# Side-chain replacements in a minibinder for a transthyretin-like protein

The target was a transthyretin-like family protein from Ancylostoma ceylanicum.

Target sequence: MEVLVLACFVSGVSPFLGSVQSVAVTGKLNCNGKPAENVKVKLYEREVLLDTLLDKGFSNETGEFYLEGSKQELSVIDPKVNIYHRCNYDGICLKKLSIKIPKNYVTEGETPTKVFEIGDVNLAGEFSGESTDCFN

Starting minibinder sequence: MDKKFKKRLKRKAKFLSKKDREELEKMLDSVDNSDDLKDFEEFFEAFEEEEKKNKNFKNLSDKEFIEEFLKFLKKWQKEN

The predicted pose of the binder on its target:
Amino acid sequence: MEVLVLACFVSGVSPFLGSVQSVAVTGKLNCNGKPAENVKVKLYEREVLLDTLLDKGFSNETGEFYLEGSKQELSVIDPKVNIYHRCNYDGICLKKLSIKIPKNYVTEGETPTKVFEIGDVNLAGEFSGESTDCFN
Amino acid sequence: MDKKFKKRLKRKAKFLSKKDREELEKMLDSVDNSDDLKDFEEFFEAFEEEEKKNKNFKNLSDKEFIEEFLKFLKKWQKEN
Repeated sequence: MEVLVLACFVSGVSPFLGSVQSVAVTGKLNCNGKPAENVKVKLYEREVLLDTLLDKGFSNETGEFYLEGSKQELSVIDPKVNIYHRCNYDGICLKKLSIKIPKNYVTEGETPTKVFEIGDVNLAGEFSGESTDCFN
Repeated sequence: MDKKFKKRLKRKAKFLSKKDREELEKMLDSVDNSDDLKDFEEFFEAFEEEEKKNKNFKNLSDKEFIEEFLKFLKKWQKEN
């Protein structure tokens, strides 16, 4: 067991920890047609107990964002992007919109070969499953 | 999250609007029921550390405490 693990680390592959997998996502955010600048966006891998953060950032002055990340995992990772915003919302927390990333956008390796495009999203919309988040 | 901290915060939150208080209380209640969200732990640890470093927190009225808490929360939301 230990000898096998050492040989795998030398080769850059670990049979006990799974393969490195990566994913990338991009989009453009607006609130009623105005670019939604400084909107917090987080890329997660969904797990049964806890989600793992892969990347985070903020939308730019045109409302655009790009995130990418990787994780070593035995099974195909289950990625999602969370968008935390205040469009049409004046409370103390943030609204959280979660969008699943299709598994066919997951790349074997550290560098994504495809980018999932969520498109131009109006944050004023009514999204099924949108929730409130105070601490993310 | 420490149940004493949660109760202290809920008690002091009466100075928020009804809408804001209900949002905060709902979120605080969900933290205790989670198989735990690492982001909540990081936030509360950061706030407790700030509270220890800033001894002015001992002397705040309930309203002033909530205002400082919301200021810290707003900064956290922008930075994390």

All structures and binding outcomes described here were computed, not measured.

## K19R and L73E

The predicted interface with K19R and L73E was far worse than that of the starting design, which remained the current lead. Binder Lys19 had formed a salt bridge with target Asp90, and Leu73 had rested against target Phe135. The variant could not be placed reliably. Since arginine preserves the positive charge, the likelier cause was a carboxylate beside the nonpolar ring.

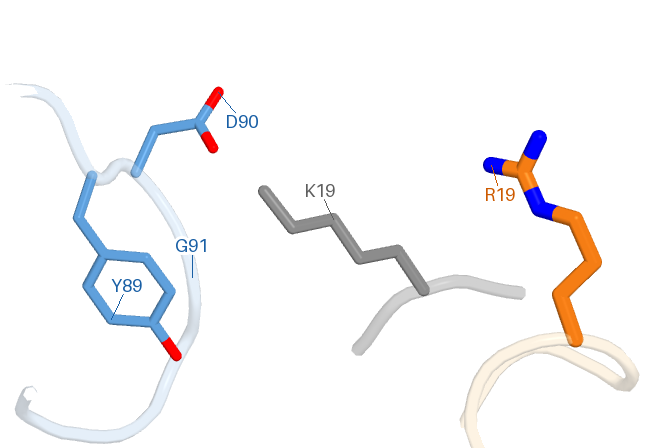
K19R overlaid on the earlier pose, with the old side chain gray, the new one orange, and target Tyr89, Asp90 and Gly91 blue. Throughout, dashed lines are the polar contacts of just the one model drawn; the discussion ignores those that don't recur across predictions.

## D20E and D39S

With D20E and D39S in the sequence, predicted affinity was essentially unchanged, and neither was kept. Binder Glu20 lay against target Ile92, as aspartate had. Ser39 retained a hydrogen bond to target Asn136 but lost another to Tyr44 and a salt bridge to Lys42, suggesting that those links contributed little.

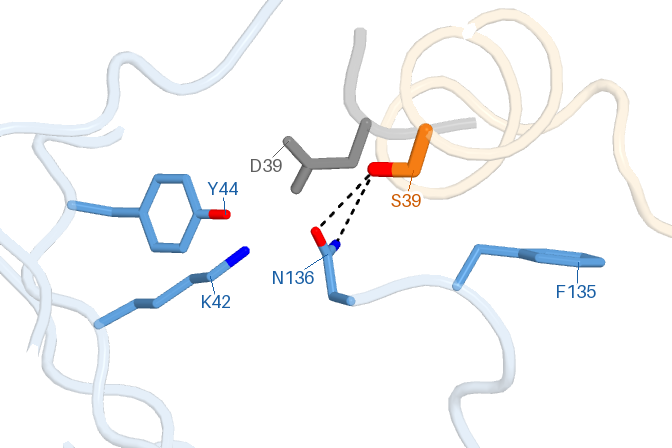
D39S beside target Lys42, Tyr44, Phe135 and Asn136.

## K19L, D20P and L28H

In the model, K19L, D20P and L28H appeared to weaken binding, and they were dropped. No dependable binding geometry emerged. Losing the charge that paired with target Asp90, putting proline into the helix beside target Ile92, or offering target Phe135 a polar histidine could each have contributed.

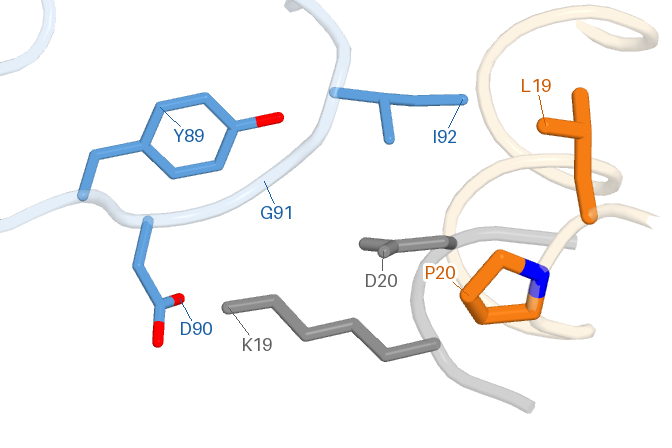
K19L and D20P overlaid on the earlier pose, near target Asp90 and Ile92.

## F43A, L70H and E79K

The computed interface for F43A, L70H and E79K fell far below that of the current lead. Binder Phe43 had touched target Phe135 and Leu70 had touched target Ile92, while Glu79 had no steady partner. The variant's placement was uncertain, but disrupted hydrophobic packing was a plausible cause.

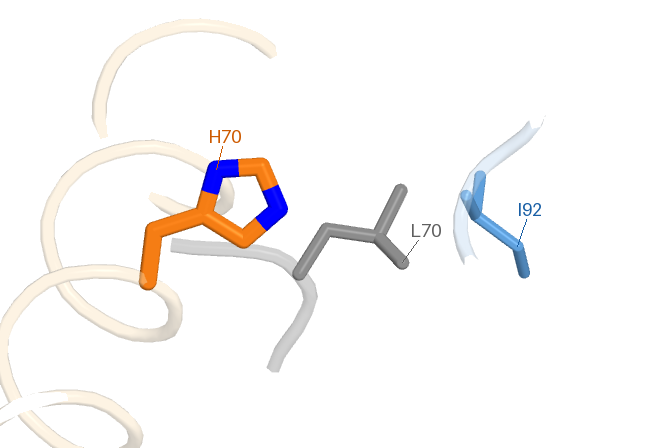
L70H overlaid on the earlier pose, beside target Ile92.

## K19L and L70F

Once K19L and L70F were introduced, expected affinity was lower, and the current lead stood. Leucine could not preserve the salt bridge to target Asp90, and phenylalanine may have been too bulky beside target Ile92. Without a reliable complex, neither explanation could be checked.

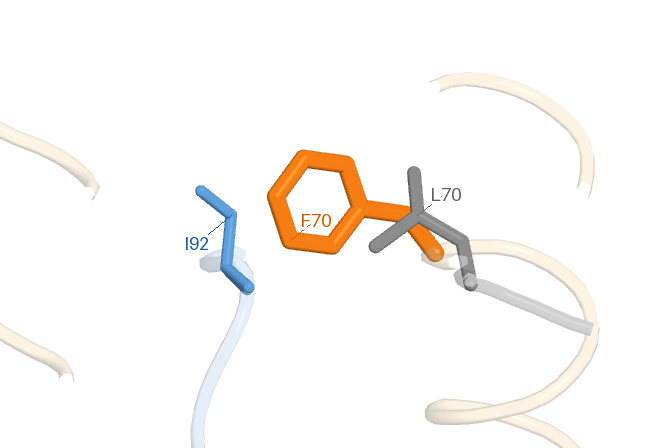
L70F beside target Ile92.

## M27D and D35N

M27D and D35N appeared to make the modelled binder far worse at engaging the target, and the pair was discarded. Binder Met27 had lain along target Asp133, Cys134 and Phe135, whereas Asp35 had no stable contact. No clear pose was found, but an aspartate at position 27 might have both lost packing and repelled target Asp133.

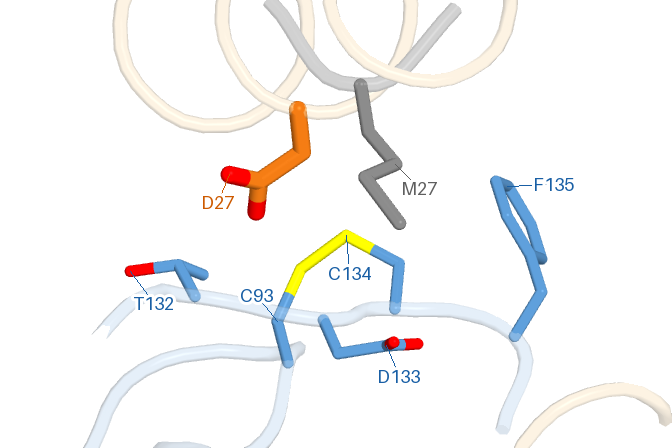
M27D overlaid on the earlier pose, near target Asp133, Cys134 and Phe135.

## F44L and L73E

The interface predicted for F44L and L73E was much poorer than the current lead's. Both original side chains had bordered target Phe135, and the variant had no convincing placement. A second large loss involving L73E suggested that charge was unwelcome there, although that replacement was never tested alone.

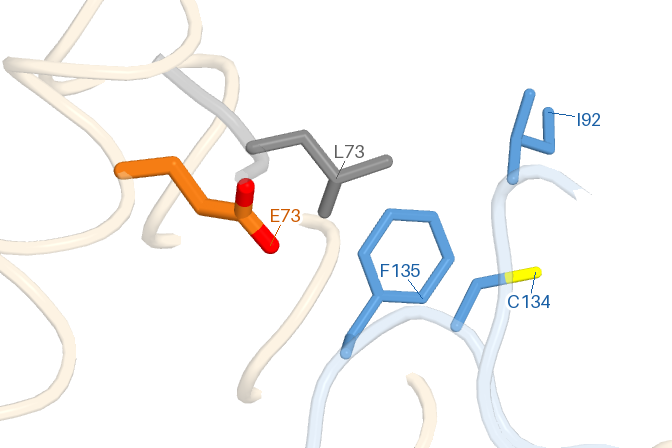
L73E overlaid on the earlier pose, near target Ile92, Cys134 and Phe135.

## L73I, Q77K and N80K

With L73I, Q77K and N80K in place, predicted affinity dropped sharply, and none was retained. Binder Gln77 had hydrogen-bonded to target Arg86 and to the backbone of Ile92 and Cys134. An amide both donates and accepts hydrogen bonds, whereas lysine's amine only donates, so this network may have broken. The pose was unresolved, leaving open the effects of branched Ile73 beside target Phe135 and of binder Lys80 near target Lys42.

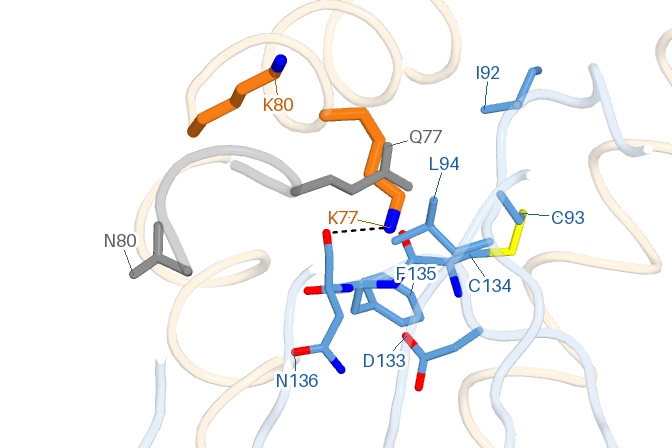
Q77K and N80K with target Ile92 to Leu94 and Asp133 to Asn136.

## M27Q and K78R

In the model, M27Q and K78R left the design far better at binding, and this variant became the current lead. Binder Gln27 kept methionine's packing against target Cys134 and Phe135 and added a hydrogen bond to the Cys134 backbone. Arg78, like the lysine before it, only grazed target Phe58.

The new bond was therefore the likelier source of the gain, though the replacements were not separated. The improvement came even as binder Asp39 lost its salt bridge to target Lys42.

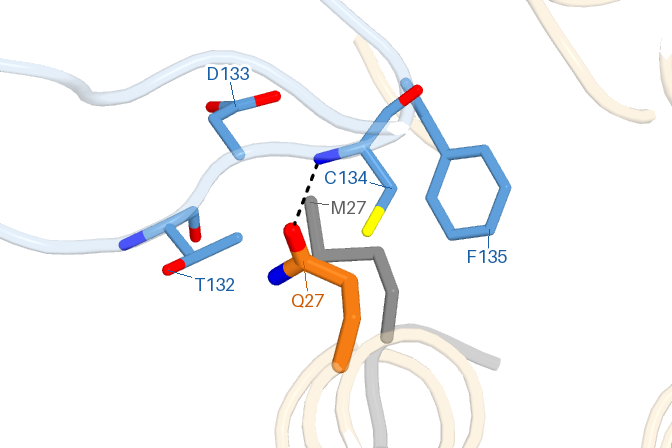
M27Q beside target Thr132, Asp133, Cys134 and Phe135.

## L73M and W76I

The modelled interface for L73M and W76I was far worse than that of the current lead. Binder Leu73 had packed against target Phe135, while Trp76 had hydrogen-bonded to that residue's backbone. Isoleucine lacks the indole NH, and flexible methionine may have fitted less snugly, but no trustworthy pose distinguished these possibilities.

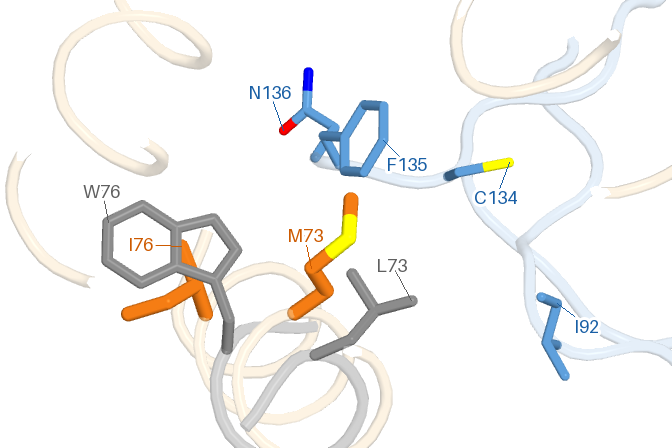
L73M and W76I overlaid on the earlier pose, near target Ile92, Cys134, Phe135 and Asn136.

## K19R, Q77V and N80K

Once K19R, Q77V and N80K were present, computed affinity was much lower, and the variant was set aside. Its position on the target was uncertain. Arginine could in principle still pair with target Asp90, but valine could make none of the side-chain hydrogen bonds of binder Gln77. That loss was a plausible cause, although K19R and N80K had each also appeared in an earlier poor variant.

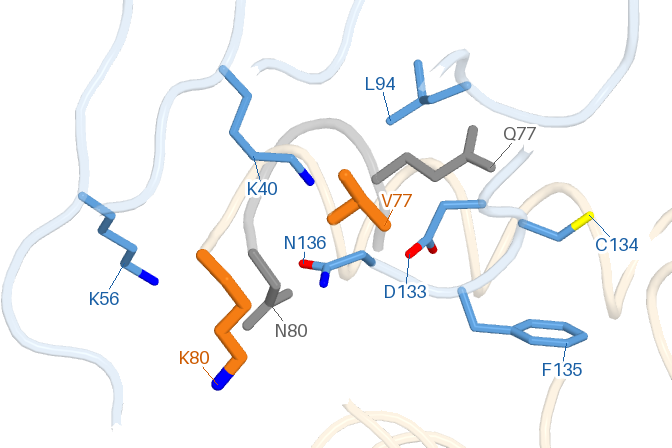
Q77V and N80K overlaid on the earlier pose, near target Lys40, Lys56, Leu94 and Cys134.

## D20Y and F43N

D20Y and F43N appeared to reduce modelled binding and were not carried forward. Binder Tyr20 kept the contact with target Ile92, reached Gly91 and hydrogen-bonded to the Asp90 backbone. Asn43, however, lost phenylalanine's hold on target Phe135, as did binder Leu24 and Gln27 their own contacts with it. Uncovering that ring probably outweighed anything the tyrosine added.

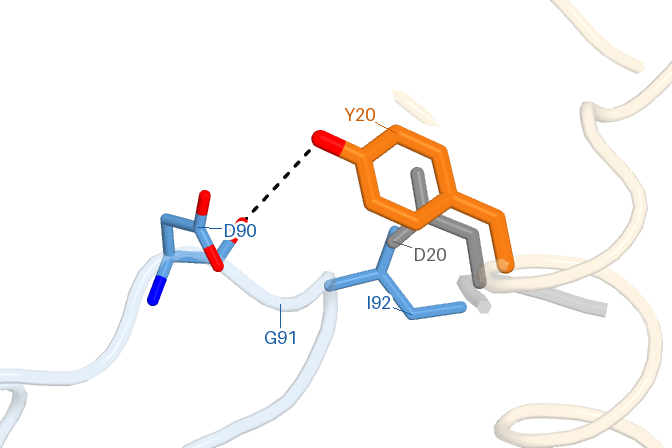
D20Y beside target Asp90, Gly91 and Ile92.

## V31A and D35N

The predicted interface for V31A and D35N was better than that of the current lead, which this variant succeeded. Binder position 31 had no steady contact before or after. Asp35 had by now come close to target Asp51, and neutral Asn35 settled against that residue, probably relieving repulsion. A contribution from V31A could not be excluded. The result also pointed to M27D as the main liability in the earlier pairing with D35N.

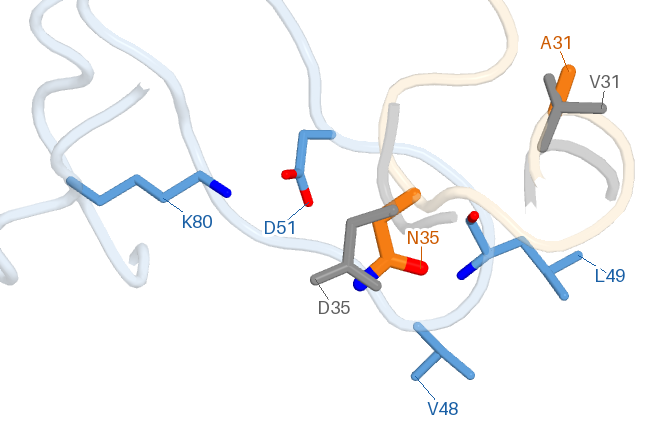
D35N and V31A with target Val48, Leu49, Asp51 and Lys80.

## W76Y and Q77N

With W76Y and Q77N in the sequence, expected affinity was far lower, so the current lead stayed. Binder position 76 only brushed the target with either ring. Asn77 kept the hydrogen bond to the backbone of target Cys134, but lost those to Arg86 and the Ile92 backbone, along with packing on Cys93. An amide one methylene shorter apparently could not span the site, though Tyr76 may have shared responsibility.

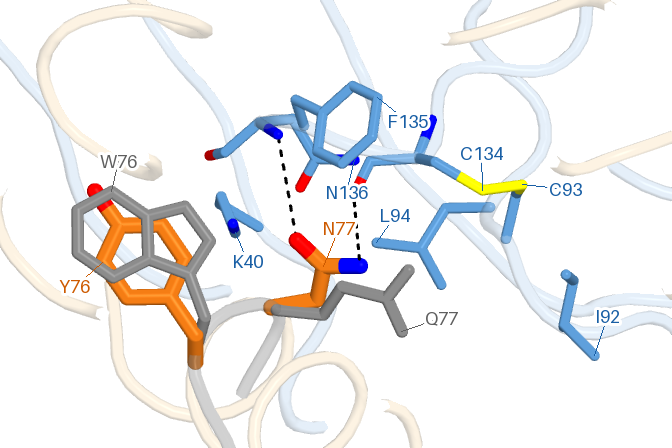
Q77N and W76Y near target Lys40, Ile92, Cys93, Cys134 and Phe135.

## Q27Y and D39Y

In the model, Q27Y and D39Y made a far poorer binder, and both were dropped. Binder Gln27 had hydrogen-bonded to target Thr132 and to the backbone of Thr132 and Cys134. Tyr27 exchanged these bonds for one to target Asp133, while Tyr39 gained packing against target Tyr44, Leu53 and Asn136. The added aromatic surface seemingly did not compensate for the lost amide bonds.

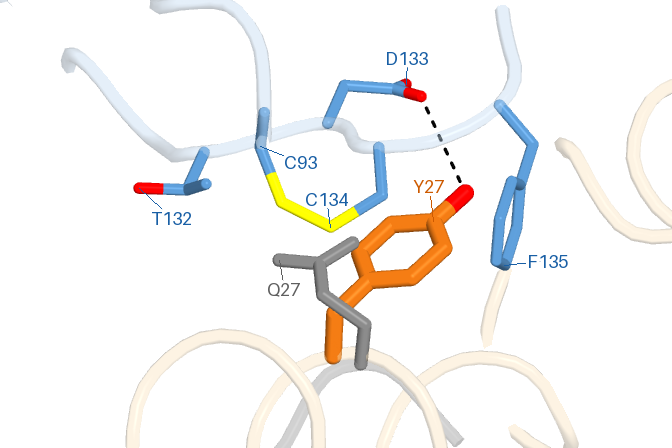
Q27Y beside target Cys93 and Thr132 to Phe135.

## S34G, F44A and K74R

The computed interface for S34G, F44A and K74R was better than the current lead's, and all three were adopted. Binder Gly34 skimmed target Leu49 and Leu50 as serine had, Ala44 gave up contact with target Phe135, and Arg74 kept a positive charge near target Arg86. These local contacts did not explain the gain.

A small repositioning may have helped, since binder Glu23 regained hydrogen bonds to target Tyr89 and the Ile92 backbone while losing one to Thr132. Binder Trp76 also recovered its bond to the backbone of target Phe135.

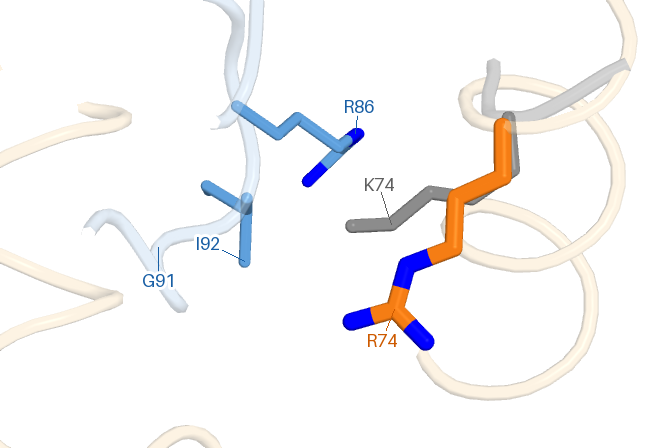
K74R beside target Arg86, Gly91 and Ile92.

## The design with M27Q, V31A, S34G, D35N, F44A, K74R and K78R

The best design overall carried these seven replacements. It had a confidently modelled interface and was predicted to bind far better than the starting design.

Final sequence: MDKKFKKRLKRKAKFLSKKDREELEKQLDSADNGNDLKDFEEFAEAFEEEEKKNKNFKNLSDKEFIEEFLKFLRKWQREN

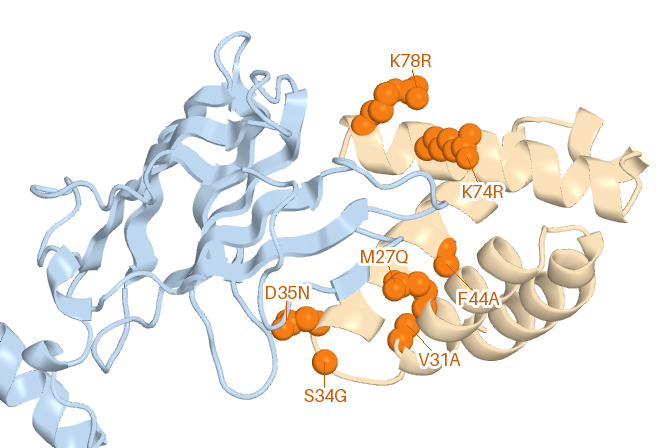
The final complex, with the target pale blue, the binder pale orange and side chains that differ from the start as orange spheres.

## What the predictions favored

Because replacements always came in groups, the preferences at single positions remained inferences. The predictions favored nonpolar side chains around target Phe135, supplied by binder Leu28, Phe40, Phe43, Leu73 and Trp76, with Leu70 against target Ile92. Binder Phe44 was dispensable, at least alongside S34G and K74R.

They also favored glutamine at binder positions 27 and 77, where a long, neutral amide could reach the target backbone at Thr132, Cys134 and Ile92. At the margins, the best design placed neutral Asn35 beside target Asp51 and kept Lys19 paired with target Asp90, whereas the salt bridge to target Lys42 appeared expendable.

The changes to avoid were those seen in variants predicted to bind less well: charged or polar side chains at binder positions 28, 43, 70 and 73, an acid or a bulky ring at 27, loss of tryptophan at 76, and a shorter or positively charged substitute for Gln77.